# Antibody Fv against a bacterial DUF4397 domain-containing protein

Target sequence: MAAGAASARNTTAFAAETKIVSLYATVPVFVKFGDSTVTAASTDHYFPAGLYYDIAIGGDQAGHYTHLAVLRSGTTSGDVYLSEKE

Starting Fv, numbered sequentially along each chain: VH: EVQLVQSGAEVKKPGASVKVSCKASGYTSDRYRAHWVRQAPGQGLEWIGGIIVVFDAAKYRQKFQGRVTMTADTSTSTVYMELSSLRSEDTAVYYCAREELRTYDNIGSPYSVVWGQGTLVTVSS VL: DVQVTQSPSSLSASVGDRVTITCRSSQSVDPSNYANSLSWYLHKPGKAPQLLIYETSNRASGVPDRFSGSGSGTDFTLTISSLQPEDFATYYCMQLDGITWTFGQGTKVEIK

All structures and binding effects here were computed, not measured, and may be mistaken.

## The heavy-chain loops

Trial 1 made heavy Ile52Leu + Tyr104His, and the predicted hold on the target was firmer than the starting design's. Leu52 lay against target Tyr24 and Tyr81, as isoleucine had. Where Tyr104 had only grazed target Tyr52, His104 rested on target Leu51 and Tyr53 and hydrogen-bonded to the latter. Light Asn33 also gained a hydrogen bond to the backbone of target Thr26. Either edit could have been responsible, and both entered the baseline, the best design so far.

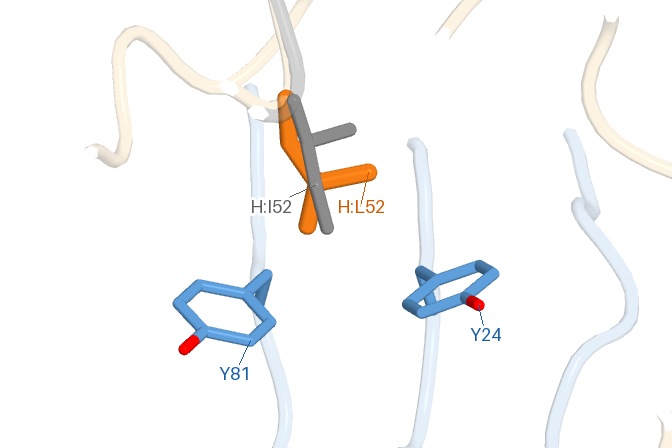
Heavy Ile52Leu, with the old side chain in gray, the new one in orange, and target Tyr24 and Tyr81 in blue. Only one of the repeated predictions is pictured each time, with dashes for its possible hydrogen bonds; the text follows the consensus of the predictions, so the two can differ.

In trial 2, heavy Arg31Leu + light Ser32Gly produced essentially unaltered binding in the prediction. Leucine took over arginine's contact with target Tyr52, suggesting that this contact did not need a charge. Light Gly32 just brushed target Ala49, where serine had had no steady partner. Neither edit was kept.

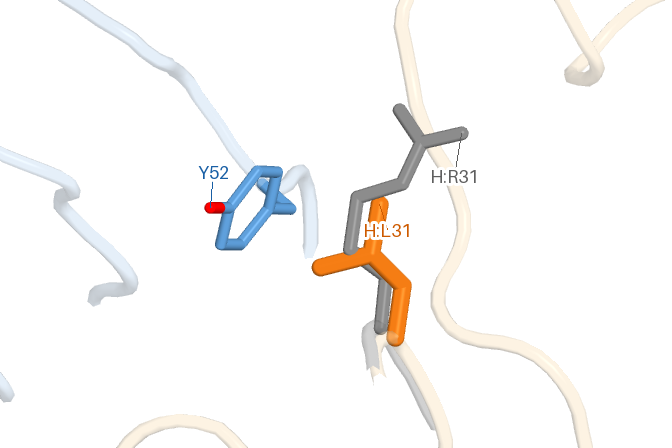
Heavy Arg31Leu beside target Tyr52.

Predicted binding held with heavy Ile107Val in trial 3. Both side chains only skimmed target Leu51, so removing a methyl group probably had little to disturb. The baseline kept isoleucine.

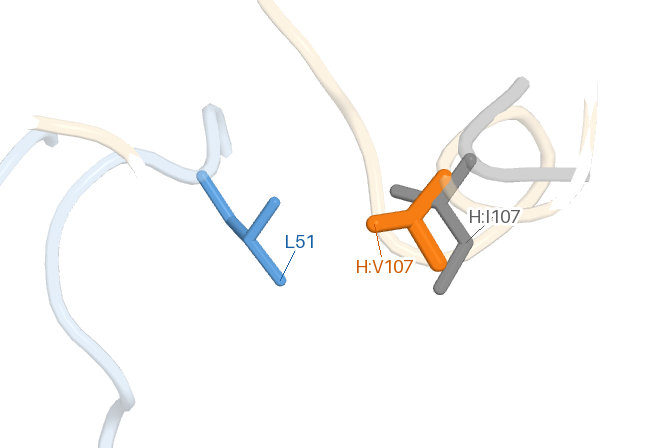
Heavy Ile107Val beside target Leu51.

## The tip of CDR-H2

Trial 4, heavy Val54Tyr + Phe55Ala, lowered the computed affinity. Phe55 had covered a patch formed by target Ser22 to Tyr24, Tyr52 and Tyr81 to Ser83, which alanine scarcely reached. Tyr54 spread over part of that surface and hydrogen-bonded to the backbone of target Tyr24 and Tyr81, while heavy Asp30 gained a salt bridge to target Lys85. These additions apparently could not replace the phenyl ring, and the pair was dropped.

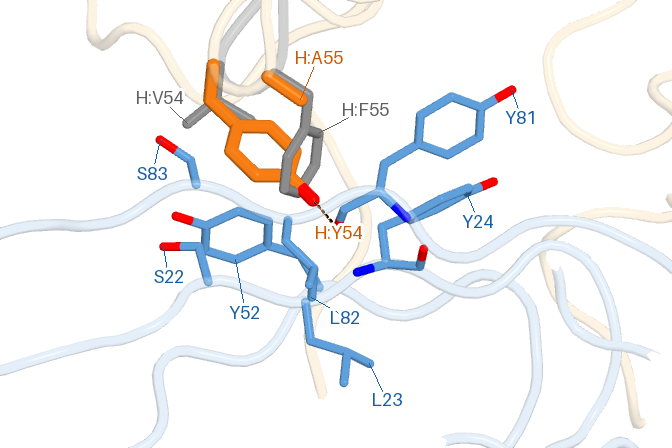
Heavy Val54Tyr + Phe55Ala among target Ser22 to Tyr24, Tyr52 and Tyr81 to Ser83.

With heavy Phe55Tyr + Arg102Ser in trial 5, the modelled hold was looser than the baseline's. Tyr55 covered the same patch and added a hydrogen bond to the backbone of target Leu23, and Ser102 preserved the main-chain hydrogen bond with target Tyr52. The contacts did not explain the loss, although burying a hydroxyl can cost more than its hydrogen bond returns. The baseline stood.

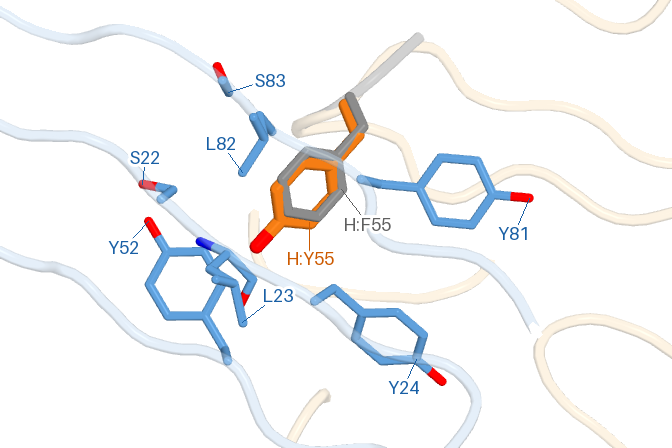
Heavy Phe55Tyr with target Leu23, Tyr24, Tyr52, Tyr81 and their neighbours.

What heavy Arg31Phe + Phe55Ser produced in trial 6 was much weaker predicted binding. Phe31 still leaned on target Tyr52, but the small, polar Ser55 made only glancing contact with target Tyr81 to Ser83, and heavy Leu101 came away from target Tyr24. Uncovering the patch beneath heavy Phe55 seemed the likelier cause. Both edits were discarded.

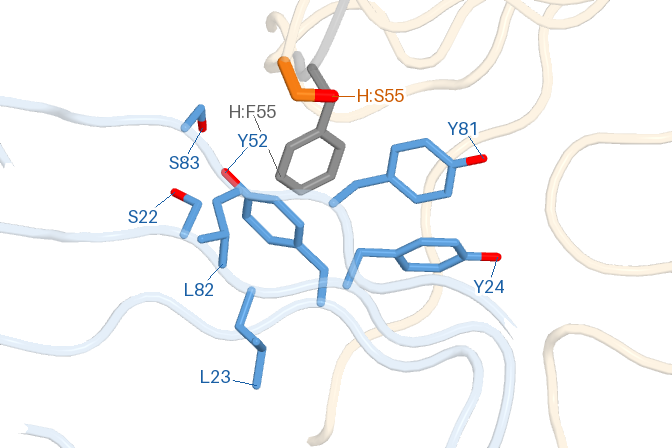
Heavy Phe55Ser facing target Ser22 to Tyr24, Tyr52 and Tyr81 to Ser83.

In trial 7, computed binding with heavy Val54Asp improved. Aspartate retained valine's contact with target Tyr52 and its backbone hydrogen bond to target Ser83. It added a hydrogen bond to that tyrosine and a salt bridge to target Lys85. A short carboxylate seemed to suit this spot because it could engage polar groups that valine could not. Asp54 joined the baseline.

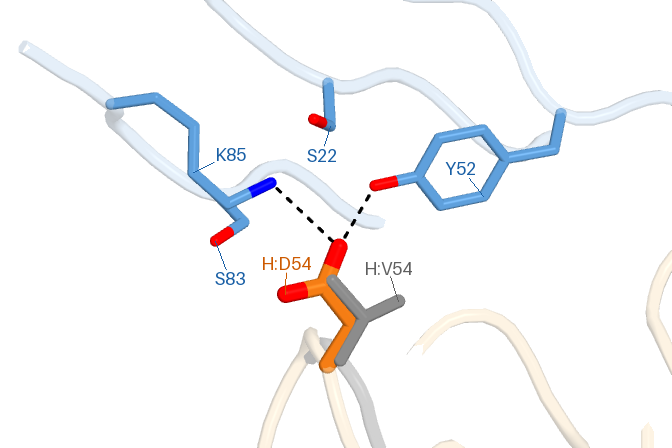
Heavy Val54Asp with target Ser22, Tyr52, Ser83 and Lys85.

Trial 8 combined heavy Asp54Tyr + light Ala35Gln, which sharply lowered the expected affinity. Tyr54 hydrogen-bonded to target Ser22 but gave up the salt bridge and the bonds to target Tyr52 and Ser83. Heavy Arg31 bonded to target Tyr52 but sat near the like charge of target Lys85, and heavy Phe55 lost target Leu23. These changes plausibly outweighed light Gln35's new hydrogen bond to target Tyr24, though glutamine may have carried its own cost. Neither edit was retained.

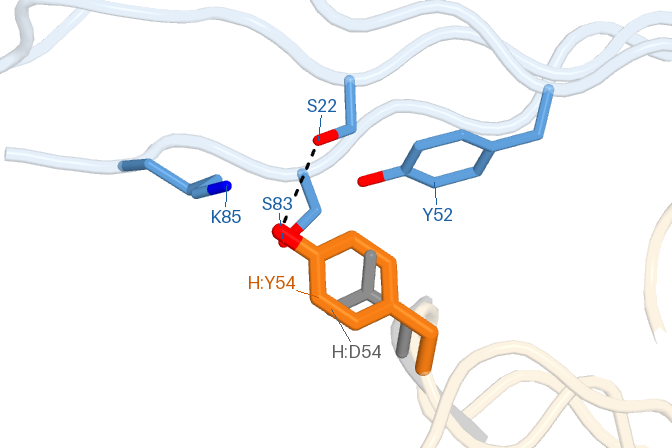
Heavy Asp54Tyr with target Ser22, Tyr52, Ser83 and Lys85.

Judged against the baseline, trial 9's heavy Asp54Val + Arg102Pro had a looser predicted hold. Proline kept the main-chain bond with target Tyr52 and added contact with target Leu51. Valine forfeited the carboxylate's bonds, which trial 7 suggested would be costly. The salt bridge from heavy Lys59 to target Asp79 and the bond from light Asn33 to target Thr26 also disappeared. The baseline was unchanged.

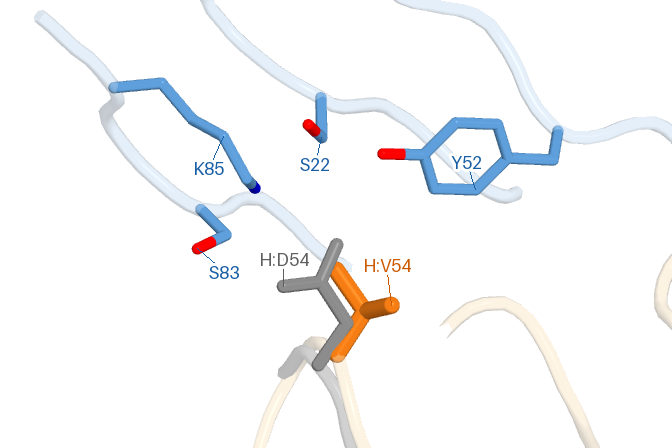
Heavy Asp54Val with target Ser22, Tyr52, Ser83 and Lys85.

## Around the light-chain loops

Light Asn33Gln, in trial 10, left modelled binding about the same. The longer amide traded a hydrogen bond to the backbone of target Thr26 for bonds to target Tyr46 and the Ala49 backbone, and reached target Pro28 and Pro48. The richer contacts brought no evident benefit, perhaps because they competed with water, and asparagine stayed.

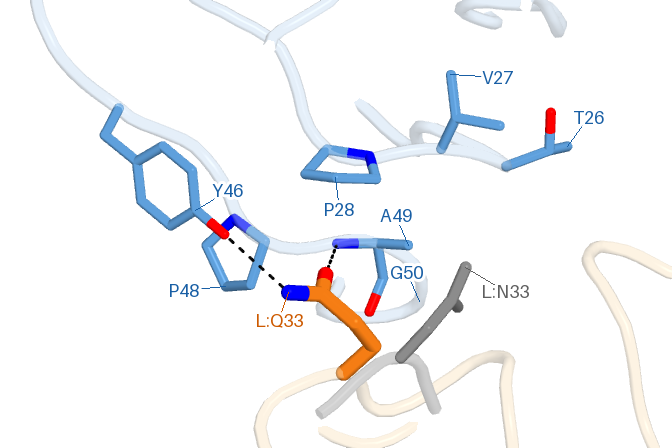
Light Asn33Gln near target Thr26, Pro28, Tyr46, Pro48 and Ala49.

With heavy Arg33Ile + light Tyr34Leu in trial 11, predicted binding improved. Heavy Ile33 lost arginine's hydrogen bond to target Tyr24 and found no steady partner. Light Leu34 stayed on target Leu51 but let go of target Ala49 and Gly50. Elsewhere, heavy Ile107 settled onto target Leu51 and light Ala35 onto target Thr26, while heavy Lys59 lost its salt bridge. This mixed exchange did not clearly explain the gain, though sparing an arginine partial burial may have helped. Both edits were carried forward.

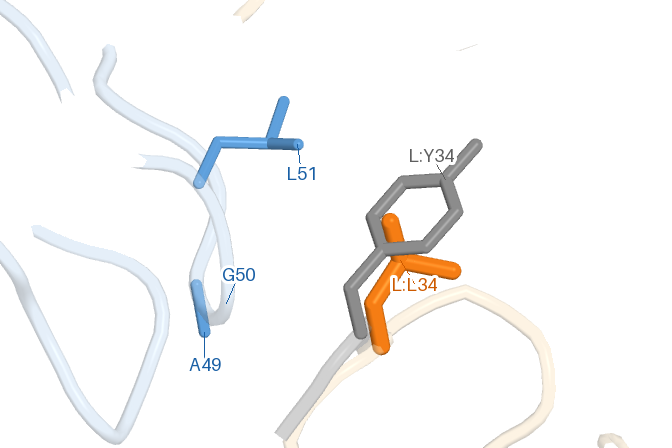
Light Tyr34Leu beside target Ala49, Gly50 and Leu51.

Trial 12, light Gly98Leu + Ile99Glu, greatly lowered the computed affinity. Both positions had been at the fringe of the interface. Leu98 now pressed against target Tyr24 and Thr26, and Glu99 hydrogen-bonded to target Tyr81 but approached the like charge of target Asp79. Heavy Phe55 also lost target Leu23. Repulsion, crowding or the loss of glycine's flexibility could each have contributed, and the pair was dropped.

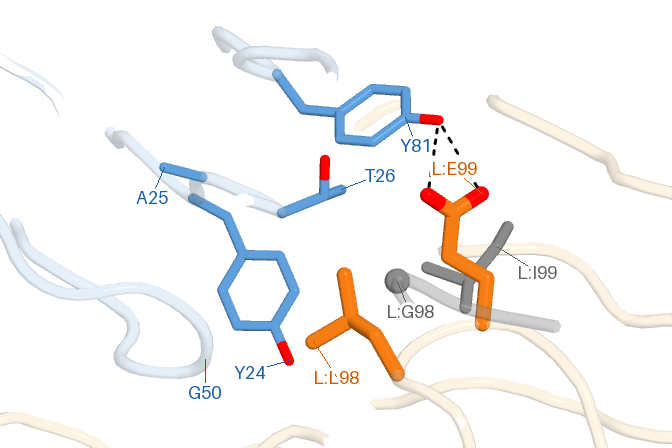
Light Gly98Leu + Ile99Glu with target Tyr24 to Thr26, Gly50 and Tyr81.

## CDR-H2, CDR-H3 and their neighbours

In trial 13, heavy Phe55Ser + Thr103Val gave a looser modelled hold than the baseline. Val103 met target Tyr52 as threonine had. Ser55 replaced the ring's broad coverage with a hydrogen bond to the backbone of target Leu82, and heavy Leu52 slipped off target Tyr24. New polar contacts elsewhere, including heavy Lys59's restored salt bridge, apparently did not make up for the missing ring. Neither edit was kept.

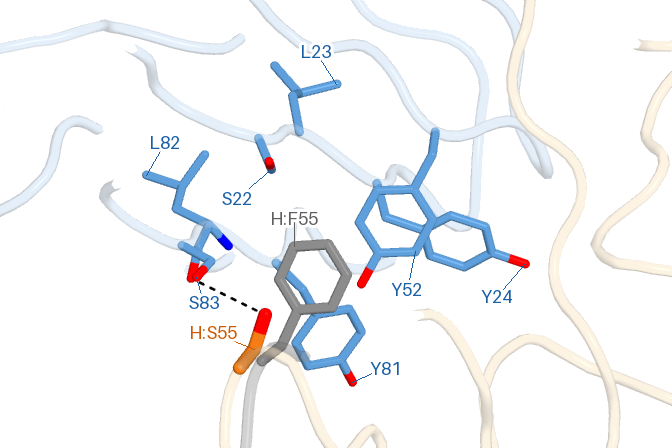
Heavy Phe55Ser with target Tyr24, Tyr52, Tyr81, Leu82 and their neighbours.

Heavy Leu52Trp + Ile107Met produced far weaker predicted binding in trial 14. Each kept its partners, target Tyr24 and Tyr81 for Trp52 and target Leu51 for Met107. However, heavy Asp54 now bonded to target Ser83 through its side chain instead of its backbone, and heavy Phe55 lost target Leu23. The bulky indole may have displaced the CDR-H2 tip. The baseline stood.

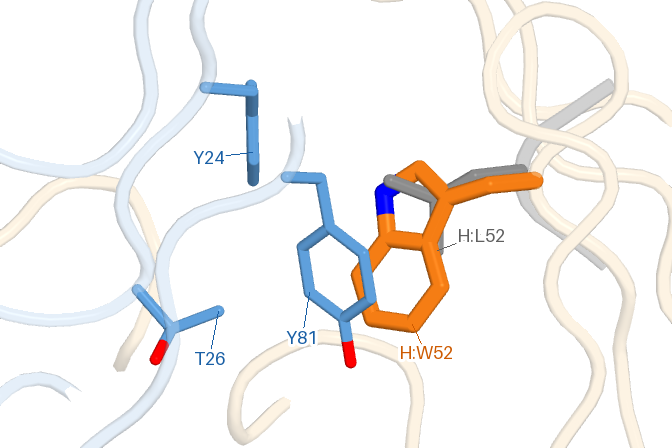
Heavy Leu52Trp against target Tyr24, Thr26 and Tyr81.

Computed binding with heavy Leu101Met + light Leu34Tyr held in trial 15. Methionine lay on target Tyr24 and Tyr52 like the similarly sized leucine, and light Tyr34 regained target Gly50 alongside Leu51. This hinted that heavy Arg33Ile had mattered more in trial 11, although no variant isolated it. The edits were not adopted.

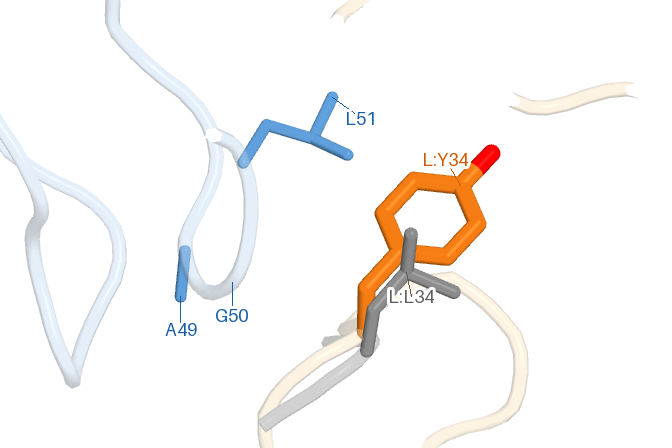
Light Leu34Tyr beside target Ala49, Gly50 and Leu51.

Trial 16, heavy His104Val, kept the expected affinity about level. In this baseline histidine simply rested on target Tyr53, without its earlier hydrogen bond, and valine did likewise. The contact seemed not to require a ring, but histidine remained.

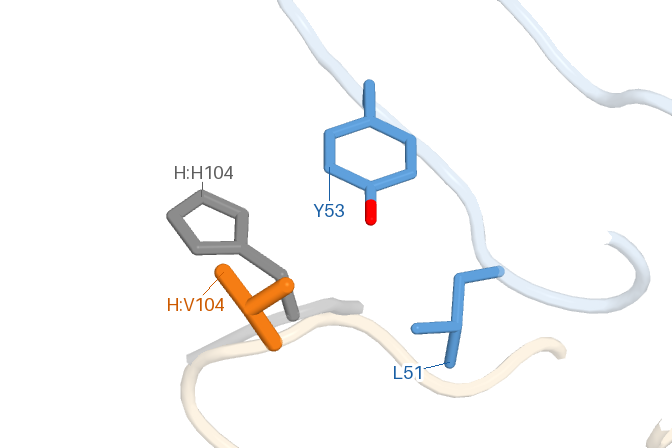
Heavy His104Val near target Leu51 and Tyr53.

For heavy Leu52Trp + light Ala35Trp in trial 17, the predicted hold was far looser than the baseline's. Heavy Trp52 extended to target Thr26, and light Trp35 spread from that residue onto target Val27, Pro28 and Ala49. Yet heavy Asp54 again lost its backbone bond to target Ser83, and heavy Phe55 its contact with target Leu23. The echo of trial 14 pointed to crowding by heavy Trp52 without proving it. Both edits were discarded.

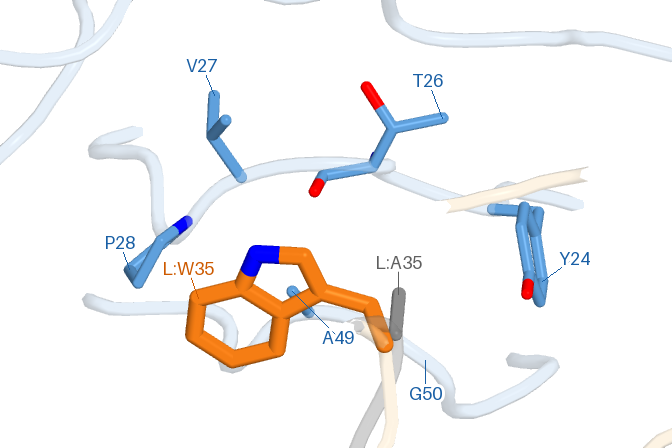
Light Ala35Trp with target Tyr24, Thr26 to Pro28, Ala49 and Gly50.

What heavy His104Tyr produced in trial 18 was practically unaltered binding in the model. The restored tyrosine lay against target Tyr53 and added a main-chain bond with target Tyr52. This tolerance suggested that heavy Ile52Leu might have driven the gain in trial 1, though the surroundings had since changed. The baseline kept histidine.

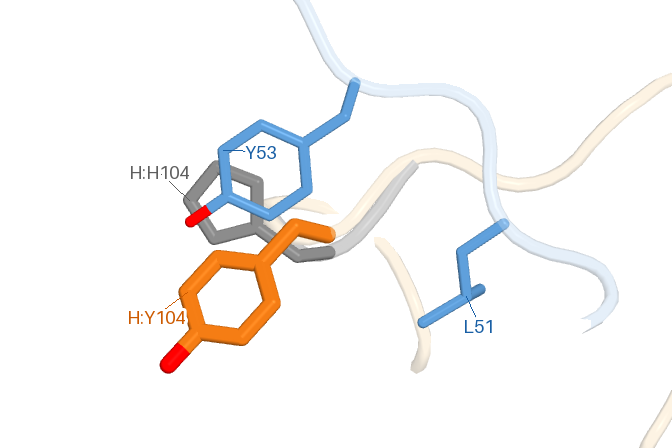
Heavy His104Tyr near target Leu51 and Tyr53.

## The whole interface

The best design came from trial 11 and was predicted to bind far better than the start. It carried heavy Arg33Ile + Ile52Leu + Val54Asp + Tyr104His and light Tyr34Leu.

Final sequence: VH: EVQLVQSGAEVKKPGASVKVSCKASGYTSDRYIAHWVRQAPGQGLEWIGGILVDFDAAKYRQKFQGRVTMTADTSTSTVYMELSSLRSEDTAVYYCAREELRTHDNIGSPYSVVWGQGTLVTVSS VL: DVQVTQSPSSLSASVGDRVTITCRSSQSVDPSNLANSLSWYLHKPGKAPQLLIYETSNRASGVPDRFSGSGSGTDFTLTISSLQPEDFATYYCMQLDGITWTFGQGTKVEIK

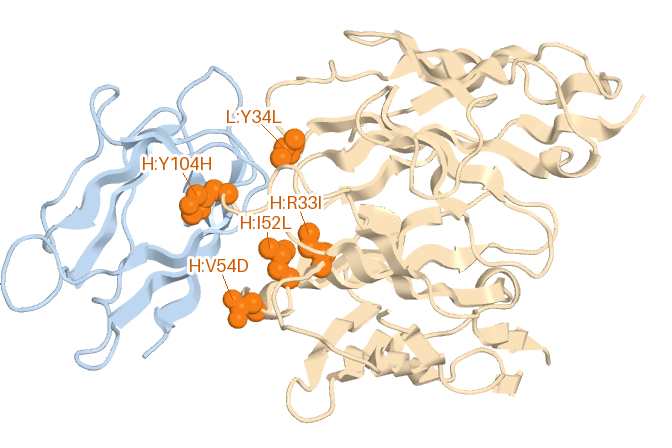
The final complex, with the target in pale blue, the binder in pale orange and the side chains changed from the start as orange spheres.

The predictions favored an interface built around CDR-H2. Phenylalanine at heavy 55 covered the patch framed by target Tyr24, Tyr52 and Tyr81, and every variant replacing it fared worse, though each carried a second edit. Heavy 54 did best with a short acidic side chain that engaged target Tyr52 and Lys85, and heavy 52 with a medium aliphatic one, leucine, against target Tyr24 and Tyr81.

The surrounding contacts were more forgiving. Heavy 101 accepted leucine or methionine, heavy 102 met target Tyr52 through its backbone, and heavy 104 accepted histidine, valine or tyrosine. Heavy Ile107 and light Leu34 gave target Leu51 nonpolar partners, and heavy 33 needed no direct contact.

The predictions argued against small or hydroxyl-bearing residues at heavy 55, tryptophan at heavy 52, and giving up the acid at heavy 54. Less certainly, they disfavored bulk at light 35 or 98 and an acid at light 99 near target Asp79. Overall, they favored keeping the CDR-H2 tip seated over adding contacts around it.